# Antibody Fv replacements against a YbgC/FadM family acyl-CoA thioesterase

Target, from the Terrabacteria group: MYTYTHHRKVAYHETDKMGITHHANYVKFLEEARVGYLESIGLPFQLFESRGVTSPVVGIQIEYHHPSTFGDELLIAVVVTKYTGVRYEVAYEITQASDGAQVAVASSKHCFLAESKVVSLKKACPDLHETFSRRIAEA

Starting Fv, with heavy (HC) and light (LC) chains each numbered sequentially: VH: QVQLVESGGGVVQPGRSLRLSCAASGFTFSLYRMHWIRQSPGKGLEWVAIILWTPDIKYYADSVKGRFTISRDNSKNTLYLQMNSLRAEDTAVYYCAKGMWNSLFGGYYMDVWGQGTTVTVSS VL: DIQMTQSPSTLSTSVGDRVTITCRASQSVYDDVAWYQQKPGKAPKLLIYKNKNLESGVPSRFSGSGSGTEFTLTISSLQPDDFATYYCQQNYKRPTFGQGTKLEIK

Folding the sequences together gives this model.
Amino acid sequence: MYTYTHHRKVAYHETDKMGITHHANYVKFLEEARVGYLESIGLPFQLFESRGVTSPVVGIQIEYHHPSTFGDELLIAVVVTKYTGVRYEVAYEITQASDGAQVAVASSKHCFLAESKVVSLKKACPDLHETFSRRIAEA
Amino acid sequence: QVQLVESGGGVVQPGRSLRLSCAASGFTFSLYRMHWIRQSPGKGLEWVAIILWTPDIKYYADSVKGRFTISRDNSKNTLYLQMNSLRAEDTAVYYCAKGMWNSLFGGYYMDVWGQGTTVTVSS
Amino acid sequence: DIQMTQSPSTLSTSVGDRVTITCRASQSVYDDVAWYQQKPGKAPKLLIYKNKNLESGVPSRFSGSGSGTEFTLTISSLQPDDFATYYCQQNYKRPTFGQGTKLEIK
Repeated sequence: MYTYTHHRKVAYHETDKMGITHHANYVKFLEEARVGYLESIGLPFQLFESRGVTSPVVGIQIEYHHPSTFGDELLIAVVVTKYTGVRYEVAYEITQASDGAQVAVASSKHCFLAESKVVSLKKACPDLHETFSRRIAEA
Repeated sequence: QVQLVESGGGVVQPGRSLRLSCAASGFTFSLYRMHWIRQSPGKGLEWVAIILWTPDIKYYADSVKGRFTISRDNSKNTLYLQMNSLRAEDTAVYYCAKGMWNSLFGGYYMDVWGQGTTVTVSS
Repeated sequence: DIQMTQSPSTLSTSVGDRVTITCRASQSVYDDVAWYQQKPGKAPKLLIYKNKNLESGVPSRFSGSGSGTEFTLTISSLQPDDFATYYCQQNYKRPTFGQGTKLEIK
């Protein structure tokens, strides 16, 4: 399975009154990491959009274990765990770069839309489907 | 069935190097964290290193940091430990272990262990 | 690193006894503790993860309890197969193990 690591530092404005990263901002960090993953396999969002295809989030699950704060470097490991051509699922692990403490674990579910209808990527964009299928399975 | 098989142990003089290997089978190796743990004669267990499923993320025990390098080849289902500048206190049975993948609990639980390979560092 | 201290180091006991092994952490590890069993010449075997969860195939006579800095492994009625060495491991940060507790036949 192809895996991708996203690197980012916690910004000052991403922390709450207590000085800890606000839990809602982790959802944004997952999006950053997923965008990076797709770019790394040659399928940036702009390419899907140029074909009239979007891929909305259908669901997210996050479990928080350790806090992070301003200036912490976070490592976000990303893998696509399921792909049917109609839907795909992504798993994430967020760790502190400094000591490996597990900050959060998460998953997200996605579908493909064209003209506001759920589509099969195999039917709508066969070349993108082939690339997606092949690249996510790479070791 | 999950199997882990360590190799590369032996007897070496202080200051020398060894490379340990761990061949993995029966699971999707690329999705799991992997560990090295050692057990000294007459002592308990000591965690040595972890490598995450992304091979660039690695952590070490302070006792080996700077001397040992953990690595993995996901295409060959193989885990490695390069041990440089070996000392008498590195004498141990070295185990590789598979991390448990459970998104509900998180953490670094070691659910399957190999049988170990013996490293002896003596003059 | 977080220190894990087990007690006792050795326990002489008989089949059928209730056995209790204690593990103390140098700082709170919440419930992030595992317990392992090791028999001579063999690799450790995971018994309990996240303090209270039995690994698949582990008999129900094994249980974990405690939180924060003090944790207990209990064997409710010792069987002959249970004579072994037991280790606790904290999993809150980089893993560290206790020194071990050897269960011996009395």

All structures and binding outcomes here are computed predictions, not measurements.

## Step 1: HC Ser30Ile/Thr54Gln

This pair is predicted to impair binding. HC Ser30 in CDR-H1 grazes target Met1, and HC Thr54 in CDR-H2 packs against target Thr3 and Ala77. The variant has no reliable pose, so crowding by either larger side chain is only a possibility. The starting design remains the incumbent.

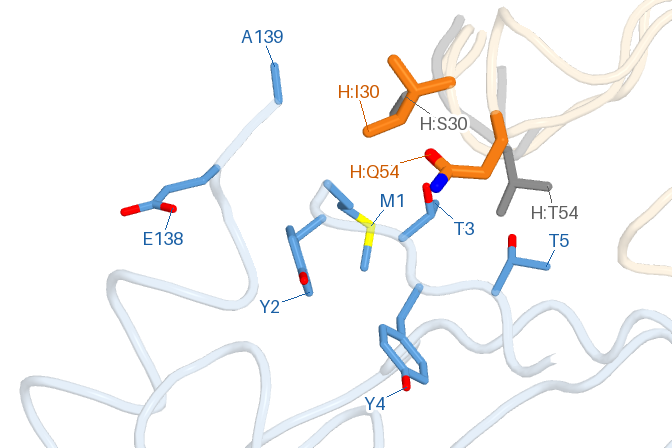
HC Ser30Ile/Thr54Gln near target Met1, Thr3 and Thr5, with old side chains gray, new ones orange and target residues blue. Each close-up shows one of several predicted models, with close polar atoms joined by dashes; the text follows the consensus of the predictions, so the two can differ.

## Step 2: HC Gly107Ser

HC Gly107Ser is expected to hurt and is dropped. The glycine, in CDR-H3, hydrogen-bonds through its backbone to target Gln102. The serine variant cannot be placed with confidence; the bond may depend on a loop shape that glycine adopts more easily.

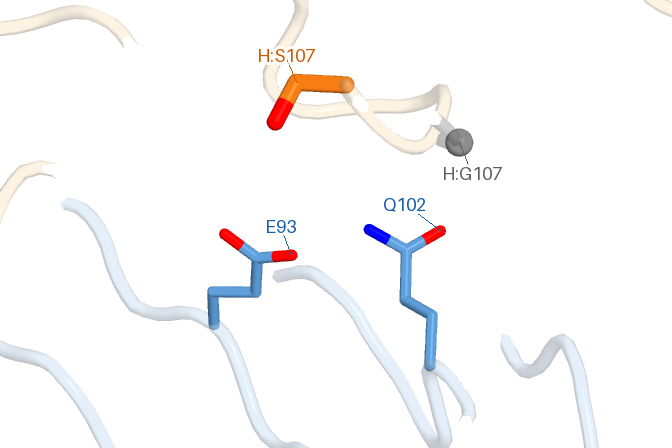
HC Gly107Ser with target Glu93 and Gln102.

## Step 3: HC Trp53Leu/Gly106Leu

The two leucines are predicted to be damaging, and the incumbent stays. HC Trp53 covers target Thr3, Ala77, Val78, Val79 and Glu93, also hydrogen-bonding to that glutamate, while HC Gly106 only brushes target His65 and Gln102. Leucine lacks the indole's breadth and donor group, a plausible cost, but no dependable pose emerges and neither replacement is isolated.

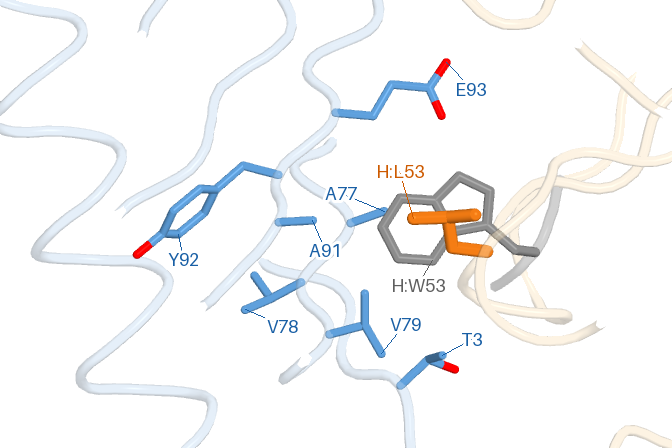
HC Trp53Leu with target Thr3, Ala77, Val79 and Glu93.

## Step 4: HC Ser30His/Trp53Ser

This combination is expected to hurt and is discarded. Serine is too small to cover the target strands as HC Trp53 does, and histidine adds bulk where HC Ser30 skims target Met1. With the pose uncertain, the missing indole is a suspected cause only.

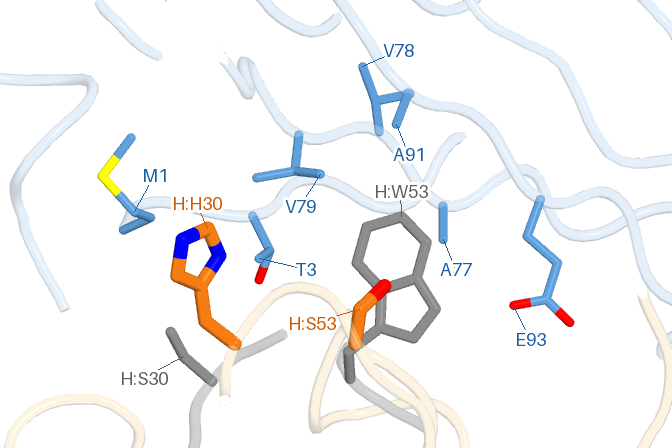
HC Ser30His/Trp53Ser near target Met1, Ala77, Val79 and Glu93.

## Step 5: HC Gly107Arg/LC Arg94Trp

Binding is predicted to be impaired, so neither is kept. HC Gly107, whose backbone bonds to target Gln102, again gains a side chain, and LC Arg94 in CDR-L3 loses its charge beside target Asp99, which it lightly touches. The variant finds no convincing placement, and either change could be responsible.

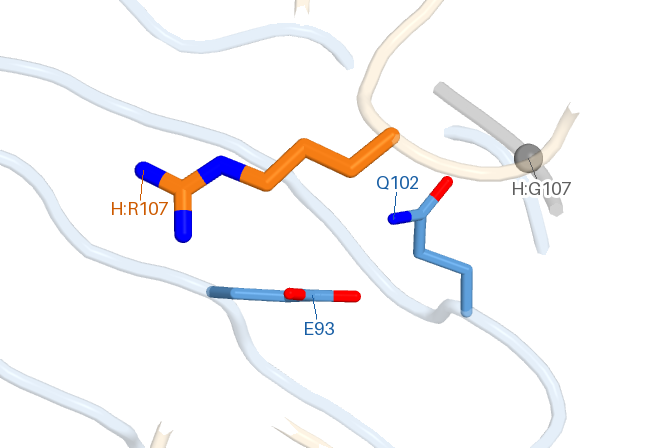
HC Gly107Arg laid onto the earlier pose, with target Glu93 and Gln102.

## Step 6: HC Gly106Asn

Asparagine here is predicted to be damaging and is set aside. HC Gly106 has only marginal contact with target His65 and Gln102, and the variant yields no trustworthy pose. The contacts do not explain the result.

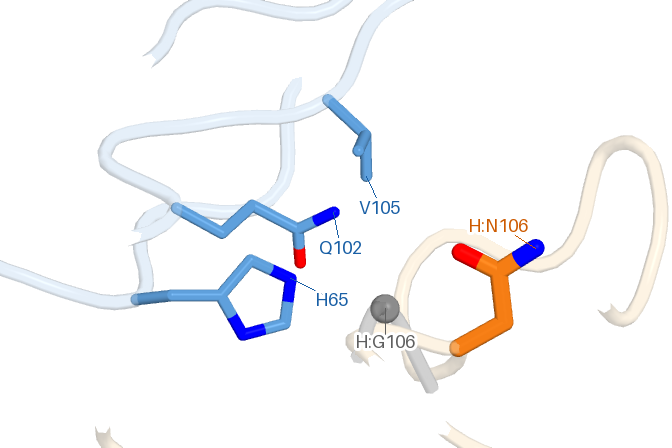
HC Gly106Asn near target His65, Gln102 and Val105.

## Step 7: HC Arg33Lys/Leu104Phe

This pair is predicted to improve binding and becomes the incumbent. In CDR-H1, lysine preserves the salt bridge to target Glu93. HC position 104 stays peripheral, trading a faint contact with target Glu63 for one with target Val105.

Elsewhere, LC Tyr30 gains packing on target His66, and LC Tyr92 packs on target Ala101 and forms a backbone-to-backbone hydrogen bond with target Gln102. HC Leu31 loses its packing on target Val79. The benefit may come from a reseating of the Fv, which cannot be assigned to either replacement.

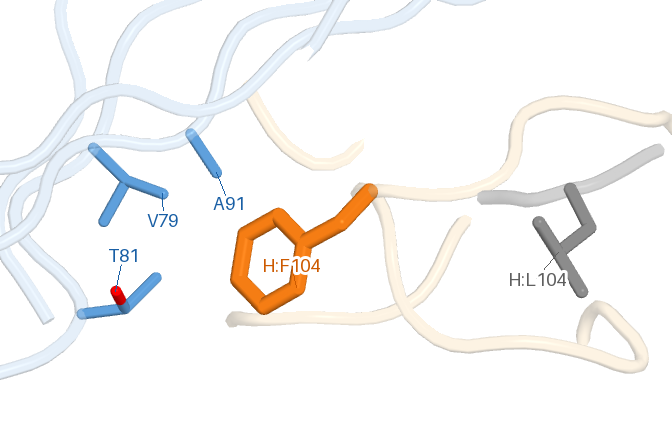
HC Leu104Phe near target Val79, Thr81 and Ala91, with the old binder laid onto the new pose.

## Step 8: HC Phe104Lys/LC Arg94Asn

These replacements are expected to hurt severely and are rejected. A charge supplants the HC Phe104 ring at the edge of target Val105, and asparagine replaces LC Arg94, which now shares a backbone hydrogen bond with target Asp99. Asparagine could in principle keep that bond, but the pose is too uncertain to tell.

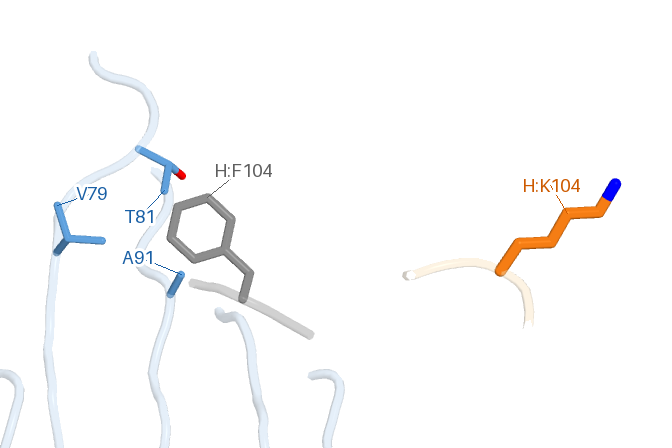
HC Phe104Lys laid onto the earlier pose, near target Val79, Thr81 and Ala91.

## Step 9: HC Phe104Gln/Phe105Val

The pair is predicted to be highly damaging, leaving the incumbent unchanged. Both phenylalanines just reach target Val105, and HC Phe105 also grazes target His65. Such light contacts hardly explain the loss of a credible pose; the rings might instead support the shape of CDR-H3.

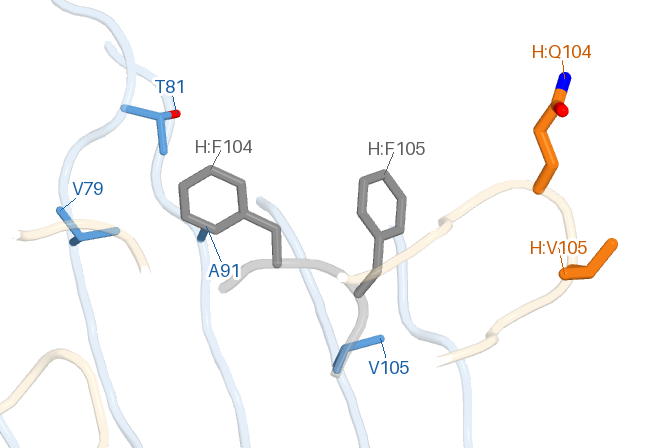
HC Phe104Gln/Phe105Val laid onto the earlier pose, near target Val79, Ala91 and Val105.

## Step 10: HC Thr54Ala

HC Thr54Ala is predicted to improve binding greatly and is carried forward. In the incumbent, threonine packs on target Thr3 and Ala77 and hydrogen-bonds to target Thr5. Alanine keeps only the Ala77 packing, so added contacts are not the explanation. Perhaps a methyl group fits against this strand more comfortably than a branched, polar side chain.

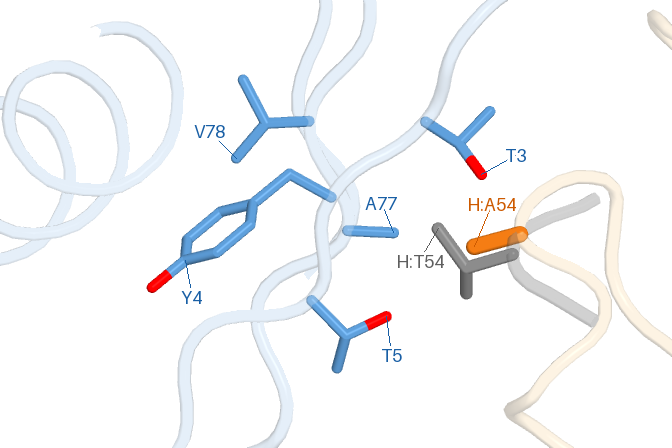
HC Thr54Ala with target Thr3, Thr5 and Ala77.

## Step 11: HC Phe105Leu

Leucine is expected to hurt, so phenylalanine stays. A glancing contact with target His65 gives way to an equally faint one with target Val105. That exchange explains little, but since both residues are hydrophobic, the ring's size or shape may matter.

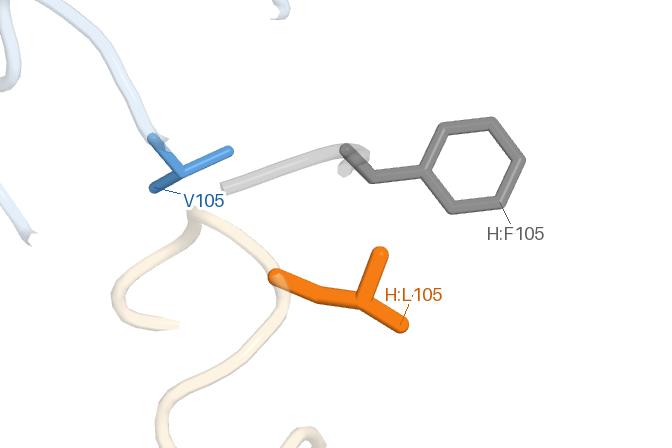
HC Phe105Leu beside target Val105, with the old binder laid onto the new pose.

## Step 12: HC Tyr59Glu/LC Asp32Glu

Together these are predicted to impair binding sharply and are dropped. HC Tyr59 in CDR-H2 hydrogen-bonds to target Thr95 and the Gln96 backbone and packs on target Asp99 and Gly100. Glutamate retains only the Asp99 contact, where like charges probably repel. In CDR-L1, lengthening LC Asp32 forfeits its hydrogen bond to target His66 and leaves it skimming target His65.

HC Tyr108 and LC Tyr30 also lose packing on these target loops, while HC Leu52 gains some on target Glu93. Either replacement could drive the decline.

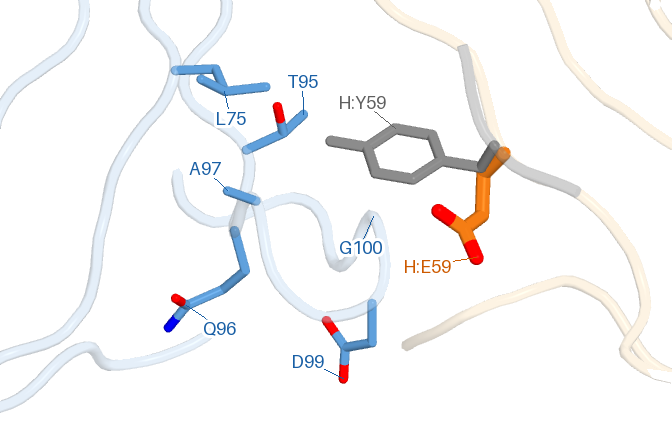
HC Tyr59Glu with target Thr95, Gln96, Asp99 and Gly100.

## Step 13: HC Ala54Gly/LC Tyr92Trp

This variant is expected to hurt substantially and is not adopted. Glycine gives up the packing on target Ala77, merely brushing target Thr3 and Thr5. Tryptophan packs on target His65 and His66 and makes a backbone bond to the latter, but loses the tyrosine's contacts with target Ala101 and Gln102.

HC Ser30, Leu31 and Trp53 gain contacts with target Met1, Val79 and Thr3, respectively. However, HC Trp53 loses its hydrogen bond to target Glu93, and HC Tyr108 and LC Tyr30 lose loop packing. This suggests a shift to a poorer fit, from either change or both.

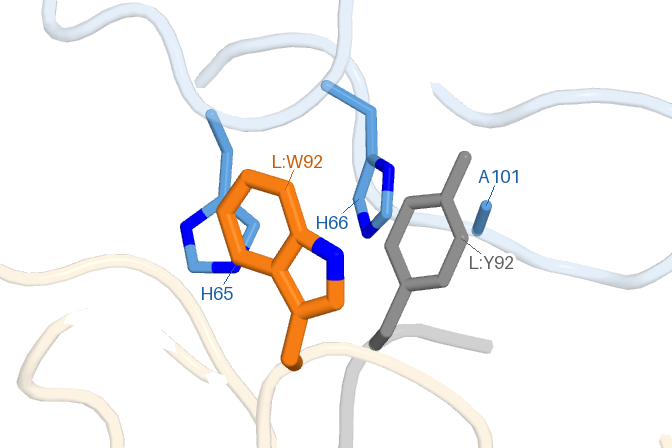
LC Tyr92Trp with target His65, His66 and Ala101.

## Step 14: HC Tyr59Phe/Gly106Tyr

The pair is predicted to be advantageous and becomes the incumbent. Phenylalanine sheds the tyrosine's hydrogen bonds but packs on target Thr95, Ala97, Asp99 and Gly100. At HC position 106, tyrosine turns marginal contacts into packing on target His65 and Gln102, and LC Asn91 gains a backbone hydrogen bond to that glutamine.

Credit cannot be divided. Still, position 106 evidently has room for a side chain, and a ring may supply a flat packing surface that asparagine and leucine lack.

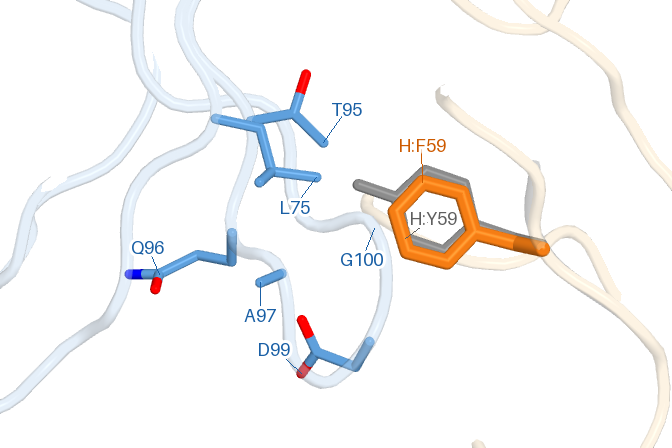
HC Tyr59Phe with target Thr95, Ala97, Asp99 and Gly100.

## The final design

The best design carries HC Arg33Lys/Thr54Ala/Tyr59Phe/Leu104Phe/Gly106Tyr. It has a confidently modelled interface and is predicted to bind far better than the start.

Final sequence: VH: QVQLVESGGGVVQPGRSLRLSCAASGFTFSLYKMHWIRQSPGKGLEWVAIILWAPDIKFYADSVKGRFTISRDNSKNTLYLQMNSLRAEDTAVYYCAKGMWNSFFYGYYMDVWGQGTTVTVSS VL: DIQMTQSPSTLSTSVGDRVTITCRASQSVYDDVAWYQQKPGKAPKLLIYKNKNLESGVPSRFSGSGSGTEFTLTISSLQPDDFATYYCQQNYKRPTFGQGTKLEIK

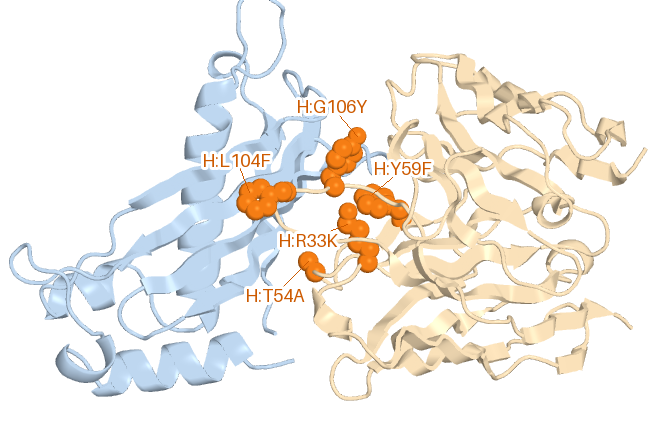
The final complex, with the target pale blue, the binder pale orange and side chains that differ from the start as orange spheres.

## What the predictions favor

On the target's strands, the predictions favor a broad aromatic, HC Trp53, over Ala77 to Val79, and a positive HC residue 33 paired with Glu93. HC Ala54 supplies a small nonpolar neighbor for target Ala77, while HC Asp56 bonds to target Thr5 and HC Ile57 packs on target Thr5 and Leu75.

The target's loops appear to want rings and backbone hydrogen bonds. HC Phe59 and Tyr108 cover target Gly100, HC Tyr106 meets target His65, and LC Tyr30, Tyr92 and Asp32 hold target His66. Target Gln102 bonds to the backbones of HC Gly107, LC Asn91 and LC Tyr92, and target Asp99 is met by the basic LC Lys93 and Arg94.

Single replacements argue against serine at HC 107, asparagine at HC 106, leucine at HC 105 and threonine at HC 54. Paired replacements warn, less conclusively, against shrinking HC Trp53, stripping HC 54 to glycine, making HC 104 polar, enlarging LC Asp32 or Tyr92, and placing an acid beside target Asp99.